# LYR motif-containing protein 2 and an antibody Fv: heavy- and light-chain edits in review

The target is LYR motif-containing protein 2 from Aphididae, the aphid family.

Target sequence: MVNKALNLKQFMLRQKSLRLYREFLKTIKNIPLESDRQQFFNWVNEDFKKHKLETDEYCIKSLQKRGEKSLNDLKLNLALSSPKTL

Parent antibody, heavy and light variable domains, each numbered sequentially along its chain: VH: QVQLVQSGAEVKKPGSSVKVSCKASGGTFNRYAYSWVRQAPGQGLEWMGGIIPILGVANYAQKFQGRVTITADESTSTAYMELSSLRSEDTAVYYCARDPLGLRVVPSNDEDDEDIWGQGTTVTVSS VL: QSALTQPASVSASPGQSITISCTGTSSDDIGDDFVSWYQQHPGKAPKLLIFDDSNRPSGVSHRFSGSKSGNTASLTISGLQAEDEADYYCSSGIGGVTGVFGTGTKVTVL

Modelled complex:
């Protein structure tokens, strides 16, 4: 018997991680140099592969908190380096 | 293994400038952020600013805005901190440090949780 | 910019546990950031003990643990040893746009 409450919670956590990944990919496009974009893209993919393997709810939420902080830091740093692209 | 090796001690006169280097070896330089932290004799740690080499972005503590310039050279894996208009209060040990996670989204293996600080550079400002 | 607030000193006997607090200000609210903890012995560079509020780097003793609740982070040292006598600093925002250290805590082993 599948527990619908636990499955829904797991689904919502995965959807949040996917939204975070999409936001990273969108933000990386604002990096001016193509080689830097590719390098950053590779690092984000490596990190999210490790994130995907995590199944514990507390660990997933912790990883999402770290990802949100890193995303906000990246956005802010790019705003400081490229004022007209924001 | 990753090491940060800083340039040697300096004795400077008030009003002059100092430029301290921090060479990274044994790792991927541009994956991380690098901070400059100083410590005056008998005092606590004071963050001066940092740089994210792959983005070319430097950030400065408000106290040092206008006097400090932090740069990085990816080709030599070296970060630099230049402090101008030196005063006696600038006498301190200056450290460079690598952020343990860099620009990572997720904590990774042992490489990303390693603590990397330079050995420190003593700058003495006296007449 | 303000330093994060730490007690100036803490002391205890060998084998005891101590906890060092690190509190943000309204301008440096650490609840939305990650806190790191550093140990510094005299004449040496700081050494990272805790990152991301509660994570220990490889090689750091399990006697060190970190936590954060609201605007206050805590470092706990259990089974206190003579070598733990040092200065301890929290930090927030290192590697991001804004960095700050705590005021520092001198730990004395009695």
């Amino acid at each position: 018997m599948v527990n619908k409450a636990l499955n829904l919670k797991q689904f919502m956590l995965r959807q949040k991680s996917l939204r975070l990944y999409r936001e990273f990919l969108k933000t990386i496009k604002n990096i001016p140099l193509e080689s830097d974009r590719q390098q950053f893209f590779n690092w984000v993919n490596e990190d999210f592969k490790k994130h995907k393997l995590e199944t514990d709810e507390y660990c997933i939420k912790s990883l999402q908190k770290r990802g949100e902080k890193s995303l906000n830091d990246l956005k802010l740093n790019l705003a400081l380096s490229s004022p007209k692209t924001l | 293994q990753v090491q940060l090796v800083q340039s040697g001690a300096e004795v400077k006169k008030p009003g002059s400038s100092v430029k301290v280097s921090c060479k990274a070896s044994g790792g991927t330089f541009n994956r991380y952020a690098y901070s400059w932290v100083r410590q005056a004799p008998g005092q606590g740690l004071e963050w001066m600013g940092g740089i994210i080499p792959i983005l070319g972005v430097a950030n400065y503590a408000q106290k040092f805005q206008g006097r400090v310039t932090i740069t990085a050279d990816e080709s030599t894996s070296t970060a630099y901190m230049e402090l101008s208009s030196l005063r006696s209060e600038d006498t301190a040990v200056y450290y460079c440090a690598r952020d343990p996670l860099g620009l990572r989204v997720v904590p990774s293996n042992d490489e990303d949780d390693e603590d990397i600080w330079g050995q420190g550079t003593t700058v003495t400002v006296s007449s | 910019q303000s330093a994060l607030t730490q007690p100036a000193s803490v002391s205890a006997s060998p084998g005891q546990s101590i906890t060092i607090s690190c509190t943000g200000t309204s301008s440096d609210d650490i609840g939305d950031d990650f806190v790191s903890w550093y140990q510094q012995h005299p004449g040496k560079a700081p050494k990272l003990l805790i990152f991301d509020d509660s994570n220990r780097p490889s090689g750091v003793s399990h006697r060190f643990s970190g936590s954060k609740s609201g605007n206050t982070a805590s470092l706990t040292i259990s089974g206190l040893q003579a070598e733990d006598e040092a200065d301890y600093y929290c930090s927030s925002g290192i590697g991001g746009v804004t960095g700050v250290f705590g005021t520092g805590t001198k730990v004395t082993v009695l």

The structures and the changes in binding described here are computed by a structure prediction model; none has been measured in a laboratory.

## Trial 1: heavy L103I

Heavy Leu103 sits in CDR-H3 and packs against target Phe40. The edit swaps it for isoleucine, an isomer of the same size whose branch lies closer to the backbone.

L103I and binding to the target: the predicted direction is downward. The parent sequence stays as it is. The model does not settle on a placement for Ile103, so its new contacts are unknown. A likely reason is shape, since size and greasiness hardly change.

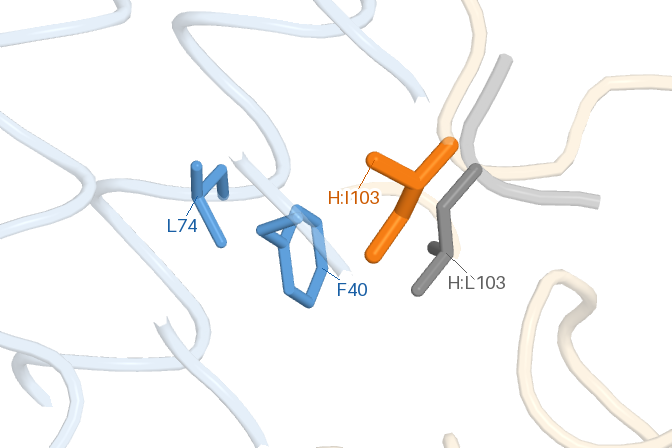
Heavy L103I beside target Phe40 and Leu74, with the old side chain in gray, the new one in orange and the target's residues in blue. These views use one predicted model apiece and draw its polar contacts as dashes; the description keeps to bonds found in a majority of the models.

## Trial 2: heavy N30D and R31G

Both edits fall in CDR-H1. Heavy Asn30 hydrogen-bonds to target Gln39, while heavy Arg31 packs on target Trp43 and forms a salt bridge with target Glu46. Asn30 becomes aspartate and Arg31 becomes glycine.

Against the target, the double variant is predicted to perform worse than the parent sequence, which is kept. Neither new residue is placed with confidence. Glycine has no side chain to replace arginine's positive charge, and aspartate adds a negative one near an acidic patch; either could explain the loss, and the trial cannot separate them.

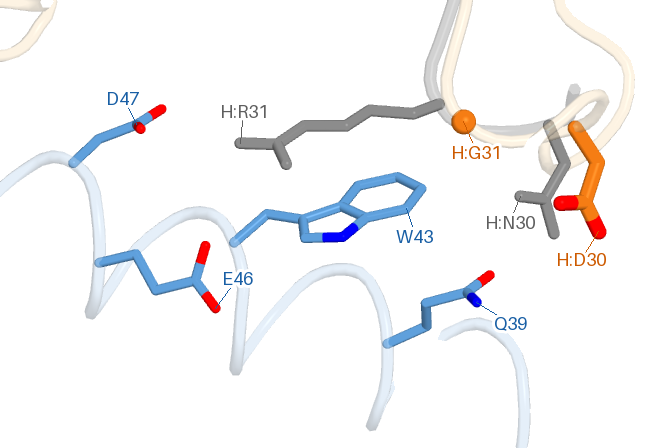
Heavy R31G and N30D, laid onto the earlier design's pose, near target Gln39, Trp43, Glu46 and Asp47.

## Trial 3: heavy I54F

Heavy Ile54, in CDR-H2, packs on target Asp36, Phe40 and Trp43. The edit puts a larger, aromatic phenylalanine there.

By the prediction, I54F seems to diminish affinity, and the parent sequence stands. Phe54 has no dependable modelled position, so no contacts can be compared. The extra bulk may not fit a space that isoleucine already fills.

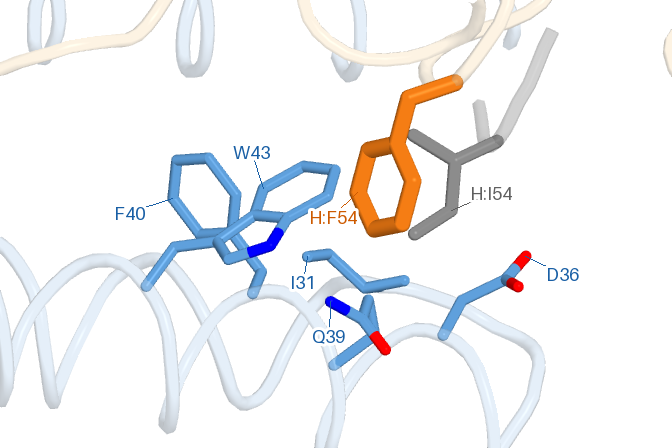
Heavy I54F among target Ile31, Asp36, Gln39, Phe40 and Trp43.

## Trial 4: heavy V106F

Heavy Val106, in CDR-H3, packs on target Asp47, His51 and Leu63. The edit replaces this small side chain with phenylalanine.

V106F and binding to the target: the predicted direction is upward, and by a large margin. The edit is carried forward into a new parent sequence. Phe106 keeps all three contacts and adds target Phe48 and Gly67. Nearby, heavy Leu55 gains Phe40 and Leu78 but loses Leu74, and heavy Asn30 loses its hydrogen bond to Gln39. The likely reason is that a larger greasy ring covers more of this surface than valine can.

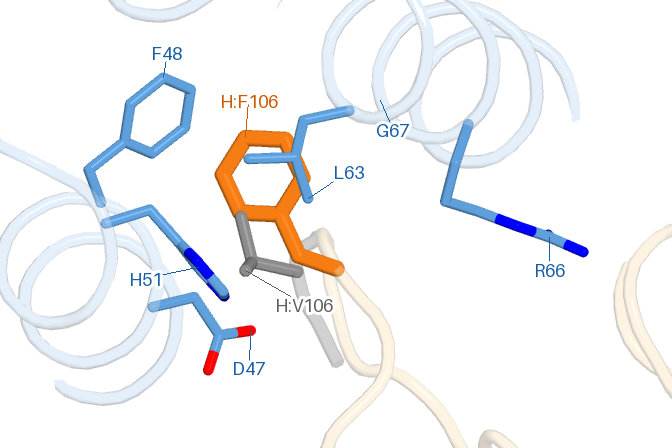
Heavy V106F with target Asp47, Phe48, His51, Leu63, Arg66 and Gly67.

## Trial 5: heavy V57A and F106P

Heavy Val57, in CDR-H2, packs on target Leu80 and Ser81, and heavy Phe106 holds the contacts just described. Val57 becomes alanine and Phe106 becomes proline.

Against the target, this pair is predicted to perform far worse than the parent sequence, which is retained. The model offers no trustworthy placement for either residue. Both edits remove greasy bulk, which may be the cause, but their shares cannot be told apart.

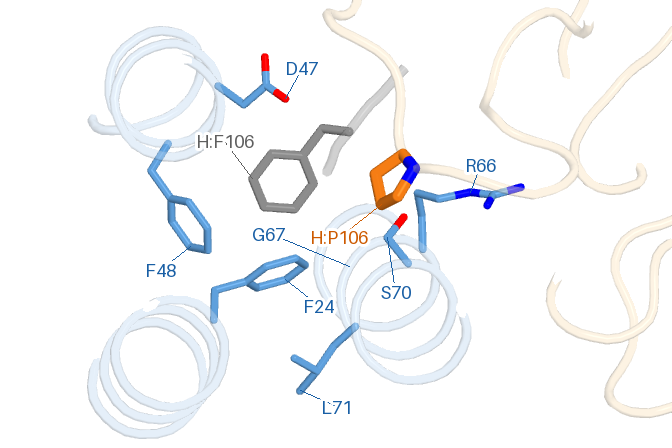
Heavy F106P, laid onto the earlier design's pose, near target Phe24, Asp47, Phe48, Arg66, Gly67, Ser70 and Leu71.

## Trial 6: heavy L55I and light D33T

Heavy Leu55, in CDR-H2, packs on target Phe40 and Leu78. Light Asp33, in CDR-L1, makes only slight contact with target Lys69. Leu55 becomes isoleucine and Asp33 becomes threonine.

The pair seems to diminish affinity, with a large predicted drop, and is not carried forward. Ile55 keeps Leu78 but exchanges Phe40 for Asn77, while Thr33 touches Lys69 as lightly as aspartate did. Losing a greasy partner at position 55 is one plausible reason; losing a negative charge beside a lysine is another.

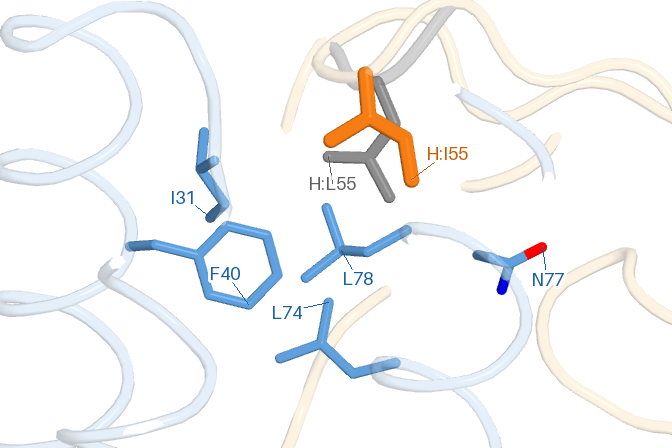
Heavy L55I with target Ile31, Phe40, Leu74, Asn77 and Leu78.

## Trial 7: heavy F106L and S108D

Both positions lie in CDR-H3. Heavy Phe106 packs on target Asp47, Phe48, His51, Leu63 and Gly67, and heavy Ser108 hydrogen-bonds to target Lys50. Phe106 becomes leucine and Ser108 becomes aspartate.

F106L with S108D and binding to the target: the predicted direction is steeply downward. The parent sequence is unchanged. The whole modelled pose shifts, leaving Leu106 against target Gln38 and Asp108 without a lasting contact. Heavy Arg31 also loses its salt bridges with Glu46 and Asp47. Leucine's smaller, non-aromatic side chain may anchor the loop less well, though the aspartate could also contribute.

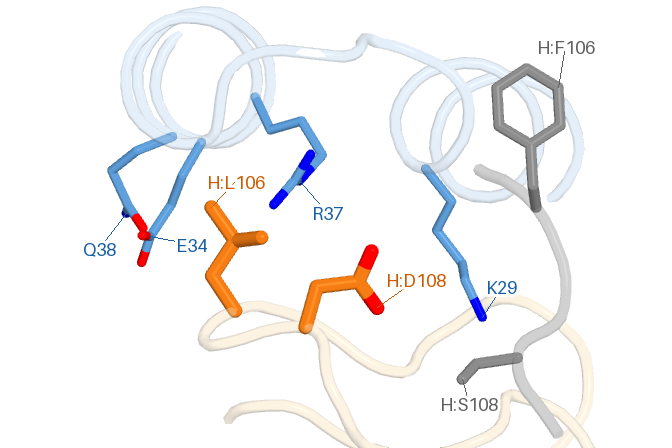
Heavy F106L and S108D, with the old binder laid onto the new pose, near target Lys29, Glu34, Arg37 and Gln38.

## Trial 8: light F34V

Light Phe34, in CDR-L1, packs on target Lys65, Arg66 and Lys69, a strongly positive patch. The edit makes it valine.

Against the target, the F34V variant is predicted to perform worse than the parent sequence, which remains in place. Val34 keeps only Lys69, while light Ile94 gains a contact with target Leu76. Valine is smaller than phenylalanine and has no polar group to offer these charged side chains, which may be why it falls short.

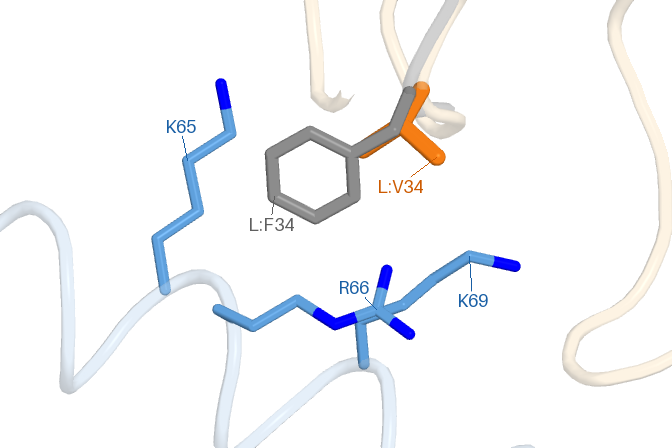
Light F34V with target Lys65, Arg66 and Lys69.

## Trial 9: light D28Y and F34N

Both edits are in CDR-L1. Light Asp28 has no steady contact with the target, and light Phe34 packs on target Lys65, Arg66 and Lys69. Asp28 becomes tyrosine and Phe34 becomes asparagine.

Together, D28Y and F34N seem to enhance affinity, by the prediction, and both are carried forward. Tyr28 still lacks a steady contact, and Asn34 only grazes Lys69. On the heavy chain, Asn30 regains its hydrogen bond to Gln39 and Leu55 regains Leu74. A polar asparagine may suit the charged patch better than a greasy side chain, but the direct contacts do not explain the gain, and the pair leaves the credit undivided.

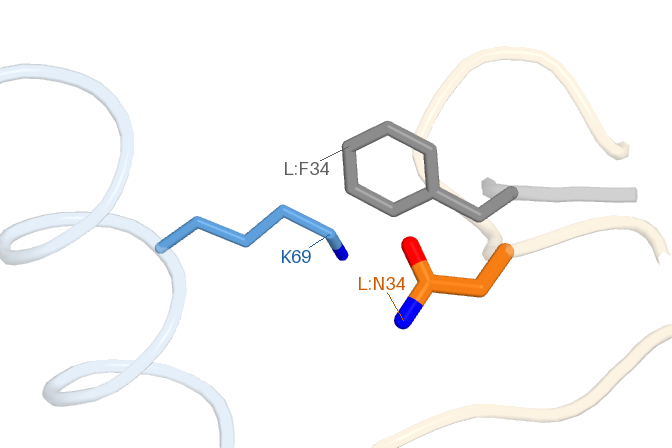
Light F34N, with the old binder laid onto the new pose, near target Lys69.

## Trial 10: heavy L55Y and V57I

Heavy Leu55 now packs on target Ile31, Phe40, Leu74 and Leu78, and heavy Val57 packs on target Ser81. Leu55 becomes tyrosine and Val57 becomes isoleucine.

L55Y with V57I and binding to the target: the predicted direction is downward, by a large margin. Neither edit is kept. Tyr55 holds Phe40 and Leu74 and meets Asn77, but loses Ile31 and Leu78; Ile57 stays on Ser81. Heavy Ile52 also loses Asn77. Tyrosine's bulk and polar hydroxyl may suit this greasy site poorly, though the effect of V57I is not isolated.

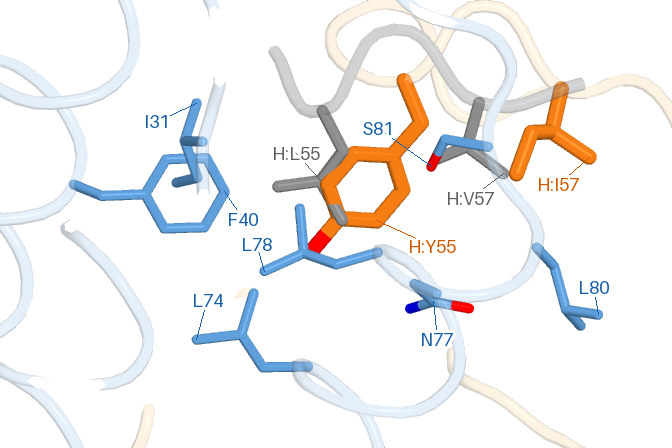
Heavy L55Y and V57I with target Ile31, Phe40, Leu74, Asn77, Leu78, Leu80 and Ser81.

## Trial 11: heavy I52N

Heavy Ile52, in CDR-H2, packs on target Asn77. The edit makes it asparagine, similar in size but polar.

Against the target, the I52N variant is predicted to perform far worse than the parent sequence, which is kept. Asn52 forms a hydrogen bond to Asn77, yet heavy Ile54 loses its contact with Phe40. The new bond apparently does not repay the loss of a greasy side chain here.

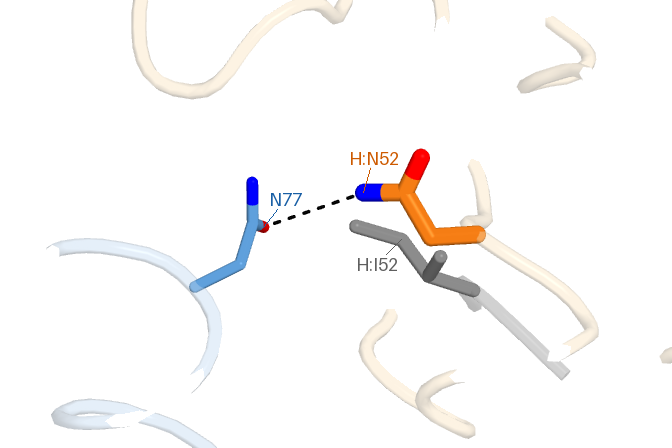
Heavy I52N beside target Asn77.

## Trial 12: heavy G56L and F106L

Heavy Gly56, in CDR-H2, lightly touches target Ser81, and heavy Phe106 keeps its five packing partners. Both residues become leucine.

The pair seems to diminish affinity, and the predicted loss is large; the parent sequence holds. Leu56 reaches target Pro32 and Leu33. Leu106 stays on Asp47, Phe48 and His51, with a backbone hydrogen bond to Asp47, but loses Leu63 and Gly67. Reduced coverage at position 106 is a plausible reason, though G56L may share the blame.

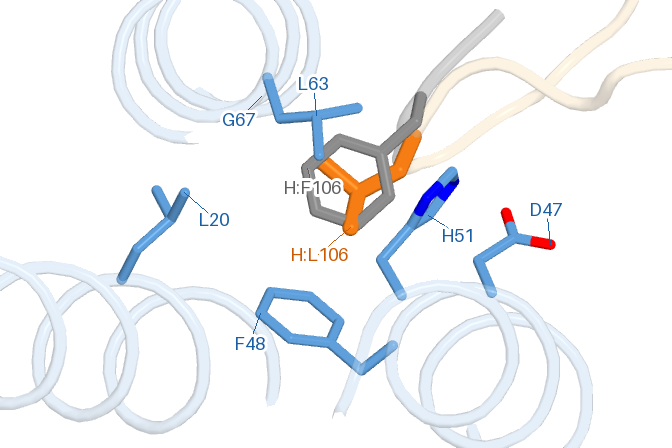
Heavy F106L with target Leu20, Asp47, Phe48, His51, Leu63 and Gly67.

## Trial 13: heavy D110N

Heavy Asp110, in CDR-H3, forms a salt bridge with target Lys50. The edit makes it asparagine, which is close in size but uncharged.

D110N and binding to the target: no clear direction is predicted. The variant ranks about level with the parent sequence and does not replace it. Asn110 has no steady contact, so the salt bridge probably adds little to the modelled binding.

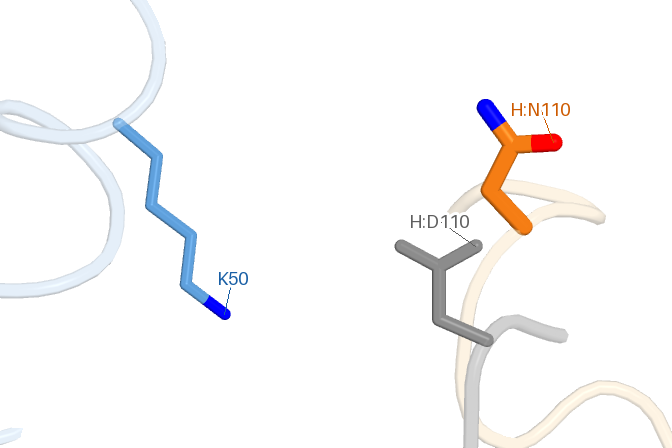
Heavy D110N beside target Lys50.

## Trial 14: heavy V57L and F106L

Heavy Val57 packs on target Ser81, and heavy Phe106 packs on target Asp47, Phe48, His51, Leu63 and Gly67. Both become leucine.

Against the target, the double variant is predicted to perform far worse than the parent sequence, which stays. The model cannot place either leucine reliably. Loss of the aromatic ring at 106 may matter, but the larger side chain at 57 could too.

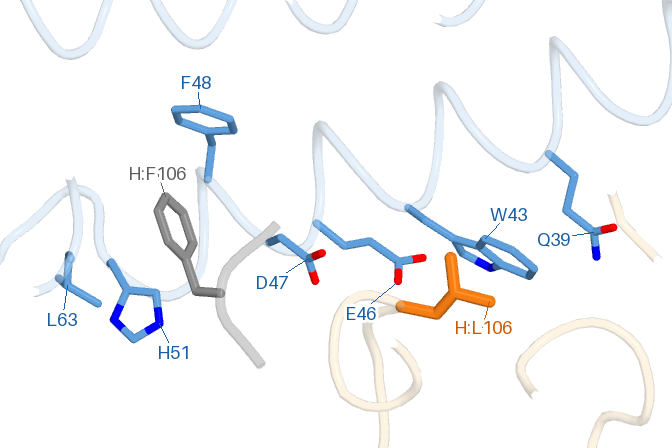
Heavy F106L, laid onto the earlier design's pose, near target Gln39, Trp43, Glu46, Asp47, Phe48, His51 and Leu63.

## Trial 15: heavy I52Q and light D32E

Heavy Ile52 packs on target Asn77. Light Asp32, in CDR-L1, makes a backbone hydrogen bond to target Lys69. Ile52 becomes glutamine and Asp32 becomes glutamate.

The pair seems to diminish affinity, again with a large predicted drop, and is set aside. Gln52 both packs on Asn77 and hydrogen-bonds to it, while Glu32 has no steady contact. Heavy Leu55 loses Leu74, and heavy Asn30 loses its hydrogen bond to Gln39. A polar side chain in place of isoleucine may be costly, but the light-chain edit clouds the reading.

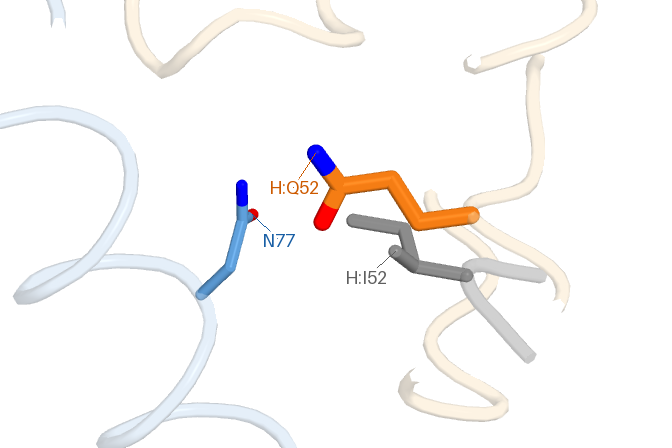
Heavy I52Q beside target Asn77.

## Trial 16: heavy P53R and E114I

Heavy Pro53, in CDR-H2, and heavy Glu114, in CDR-H3, both lack steady contacts with the target. Pro53 becomes arginine and Glu114 becomes isoleucine.

P53R with E114I and binding to the target: the predicted direction is upward, and both edits enter the new parent sequence. Arg53 forms a salt bridge with target Asp36, while Ile114 still makes no steady contact. The new pairing of opposite charges is the likelier reason, although E114I was not tested apart.

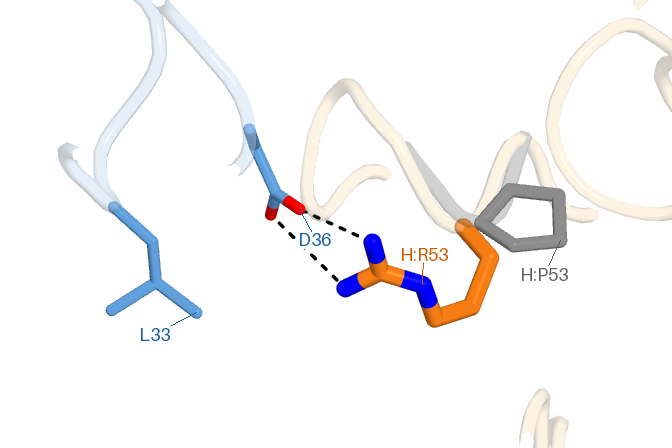
Heavy P53R with target Leu33 and Asp36.

## Trial 17: heavy F106S and S108D

Heavy Phe106 now packs on target Leu20 as well as Asp47, Phe48, His51, Leu63 and Gly67. Heavy Ser108 lightly touches target Arg66. Phe106 becomes serine and Ser108 becomes aspartate.

Against the target, this pair is predicted to perform far worse than the parent sequence, which is unchanged. Ser106 only brushes Leu63, Arg66 and Ser70. Asp108 does form a salt bridge with Lys50, but that apparently fails to offset the change at 106, where a small polar side chain replaces a large greasy one.

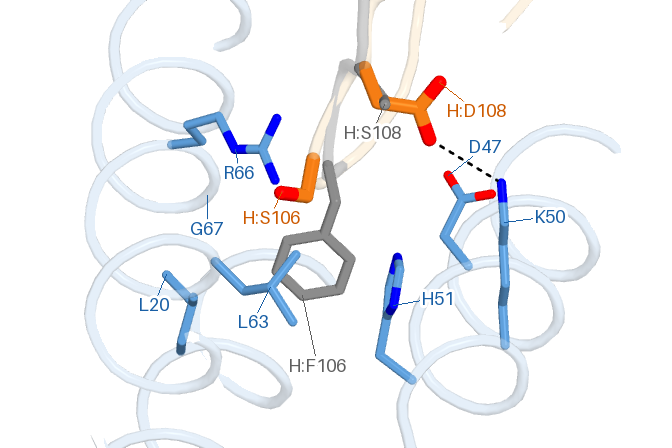
Heavy F106S and S108D with target Leu20, Asp47, Lys50, His51, Leu63, Arg66 and Gly67.

## The resulting sequence

The best predicted design carries heavy V106F, P53R and E114I with light D28Y and F34N, and ranks far better than the original antibody: VH: QVQLVQSGAEVKKPGSSVKVSCKASGGTFNRYAYSWVRQAPGQGLEWMGGIIRILGVANYAQKFQGRVTITADESTSTAYMELSSLRSEDTAVYYCARDPLGLRVFPSNDEDDIDIWGQGTTVTVSS VL: QSALTQPASVSASPGQSITISCTGTSSYDIGDDNVSWYQQHPGKAPKLLIFDDSNRPSGVSHRFSGSKSGNTASLTISGLQAEDEADYYCSSGIGGVTGVFGTGTKVTVL

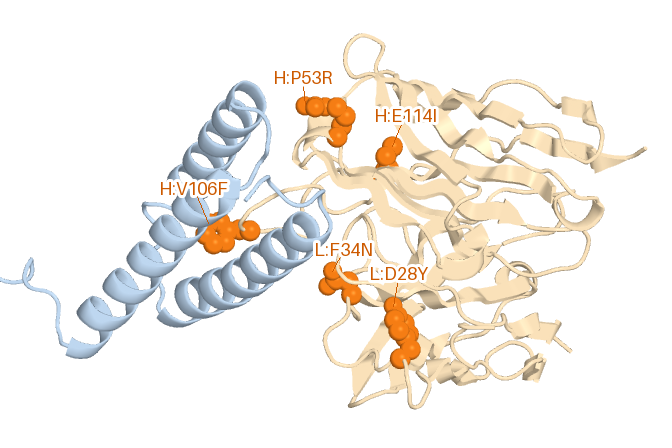
The whole final complex, with the target in pale blue, the binder in pale orange and the side chains that differ from the start as orange spheres.

## What this target wants from a binder

The predictions favor a large aromatic side chain at heavy 106, set against target Leu20, Phe48, His51 and Leu63. Phenylalanine clearly beats valine there when tested alone. Leucine, serine and proline all accompany large losses, though always with a second edit.

In CDR-H2, the predictions favor greasy side chains of the right shape. Isoleucine at heavy 52 is preferred to asparagine, and probably to glutamine; isoleucine at 54 is preferred to phenylalanine. Leucine at 55 and valine at 57 look worth keeping, but their replacements were tested only in pairs. In CDR-H3, heavy Leu103 is preferred even to isoleucine.

Charge matters at the edges. Heavy Arg31 faces target Glu46 and Asp47, and heavy Arg53 faces Asp36, so positive side chains suit this acidic side. The support is indirect, since both positions changed alongside others. Near target Lys69, asparagine at light 34 looks promising and valine does not, with the caveat that asparagine arrived together with D28Y.

The designs to avoid, by these predictions, are those that trade greasy contacts for polar ones. New hydrogen bonds at heavy 52 did not rescue the ranking, nor did a new salt bridge at heavy 108 once Phe106 was gone. Heavy Asp110 appears free to change, at least to asparagine.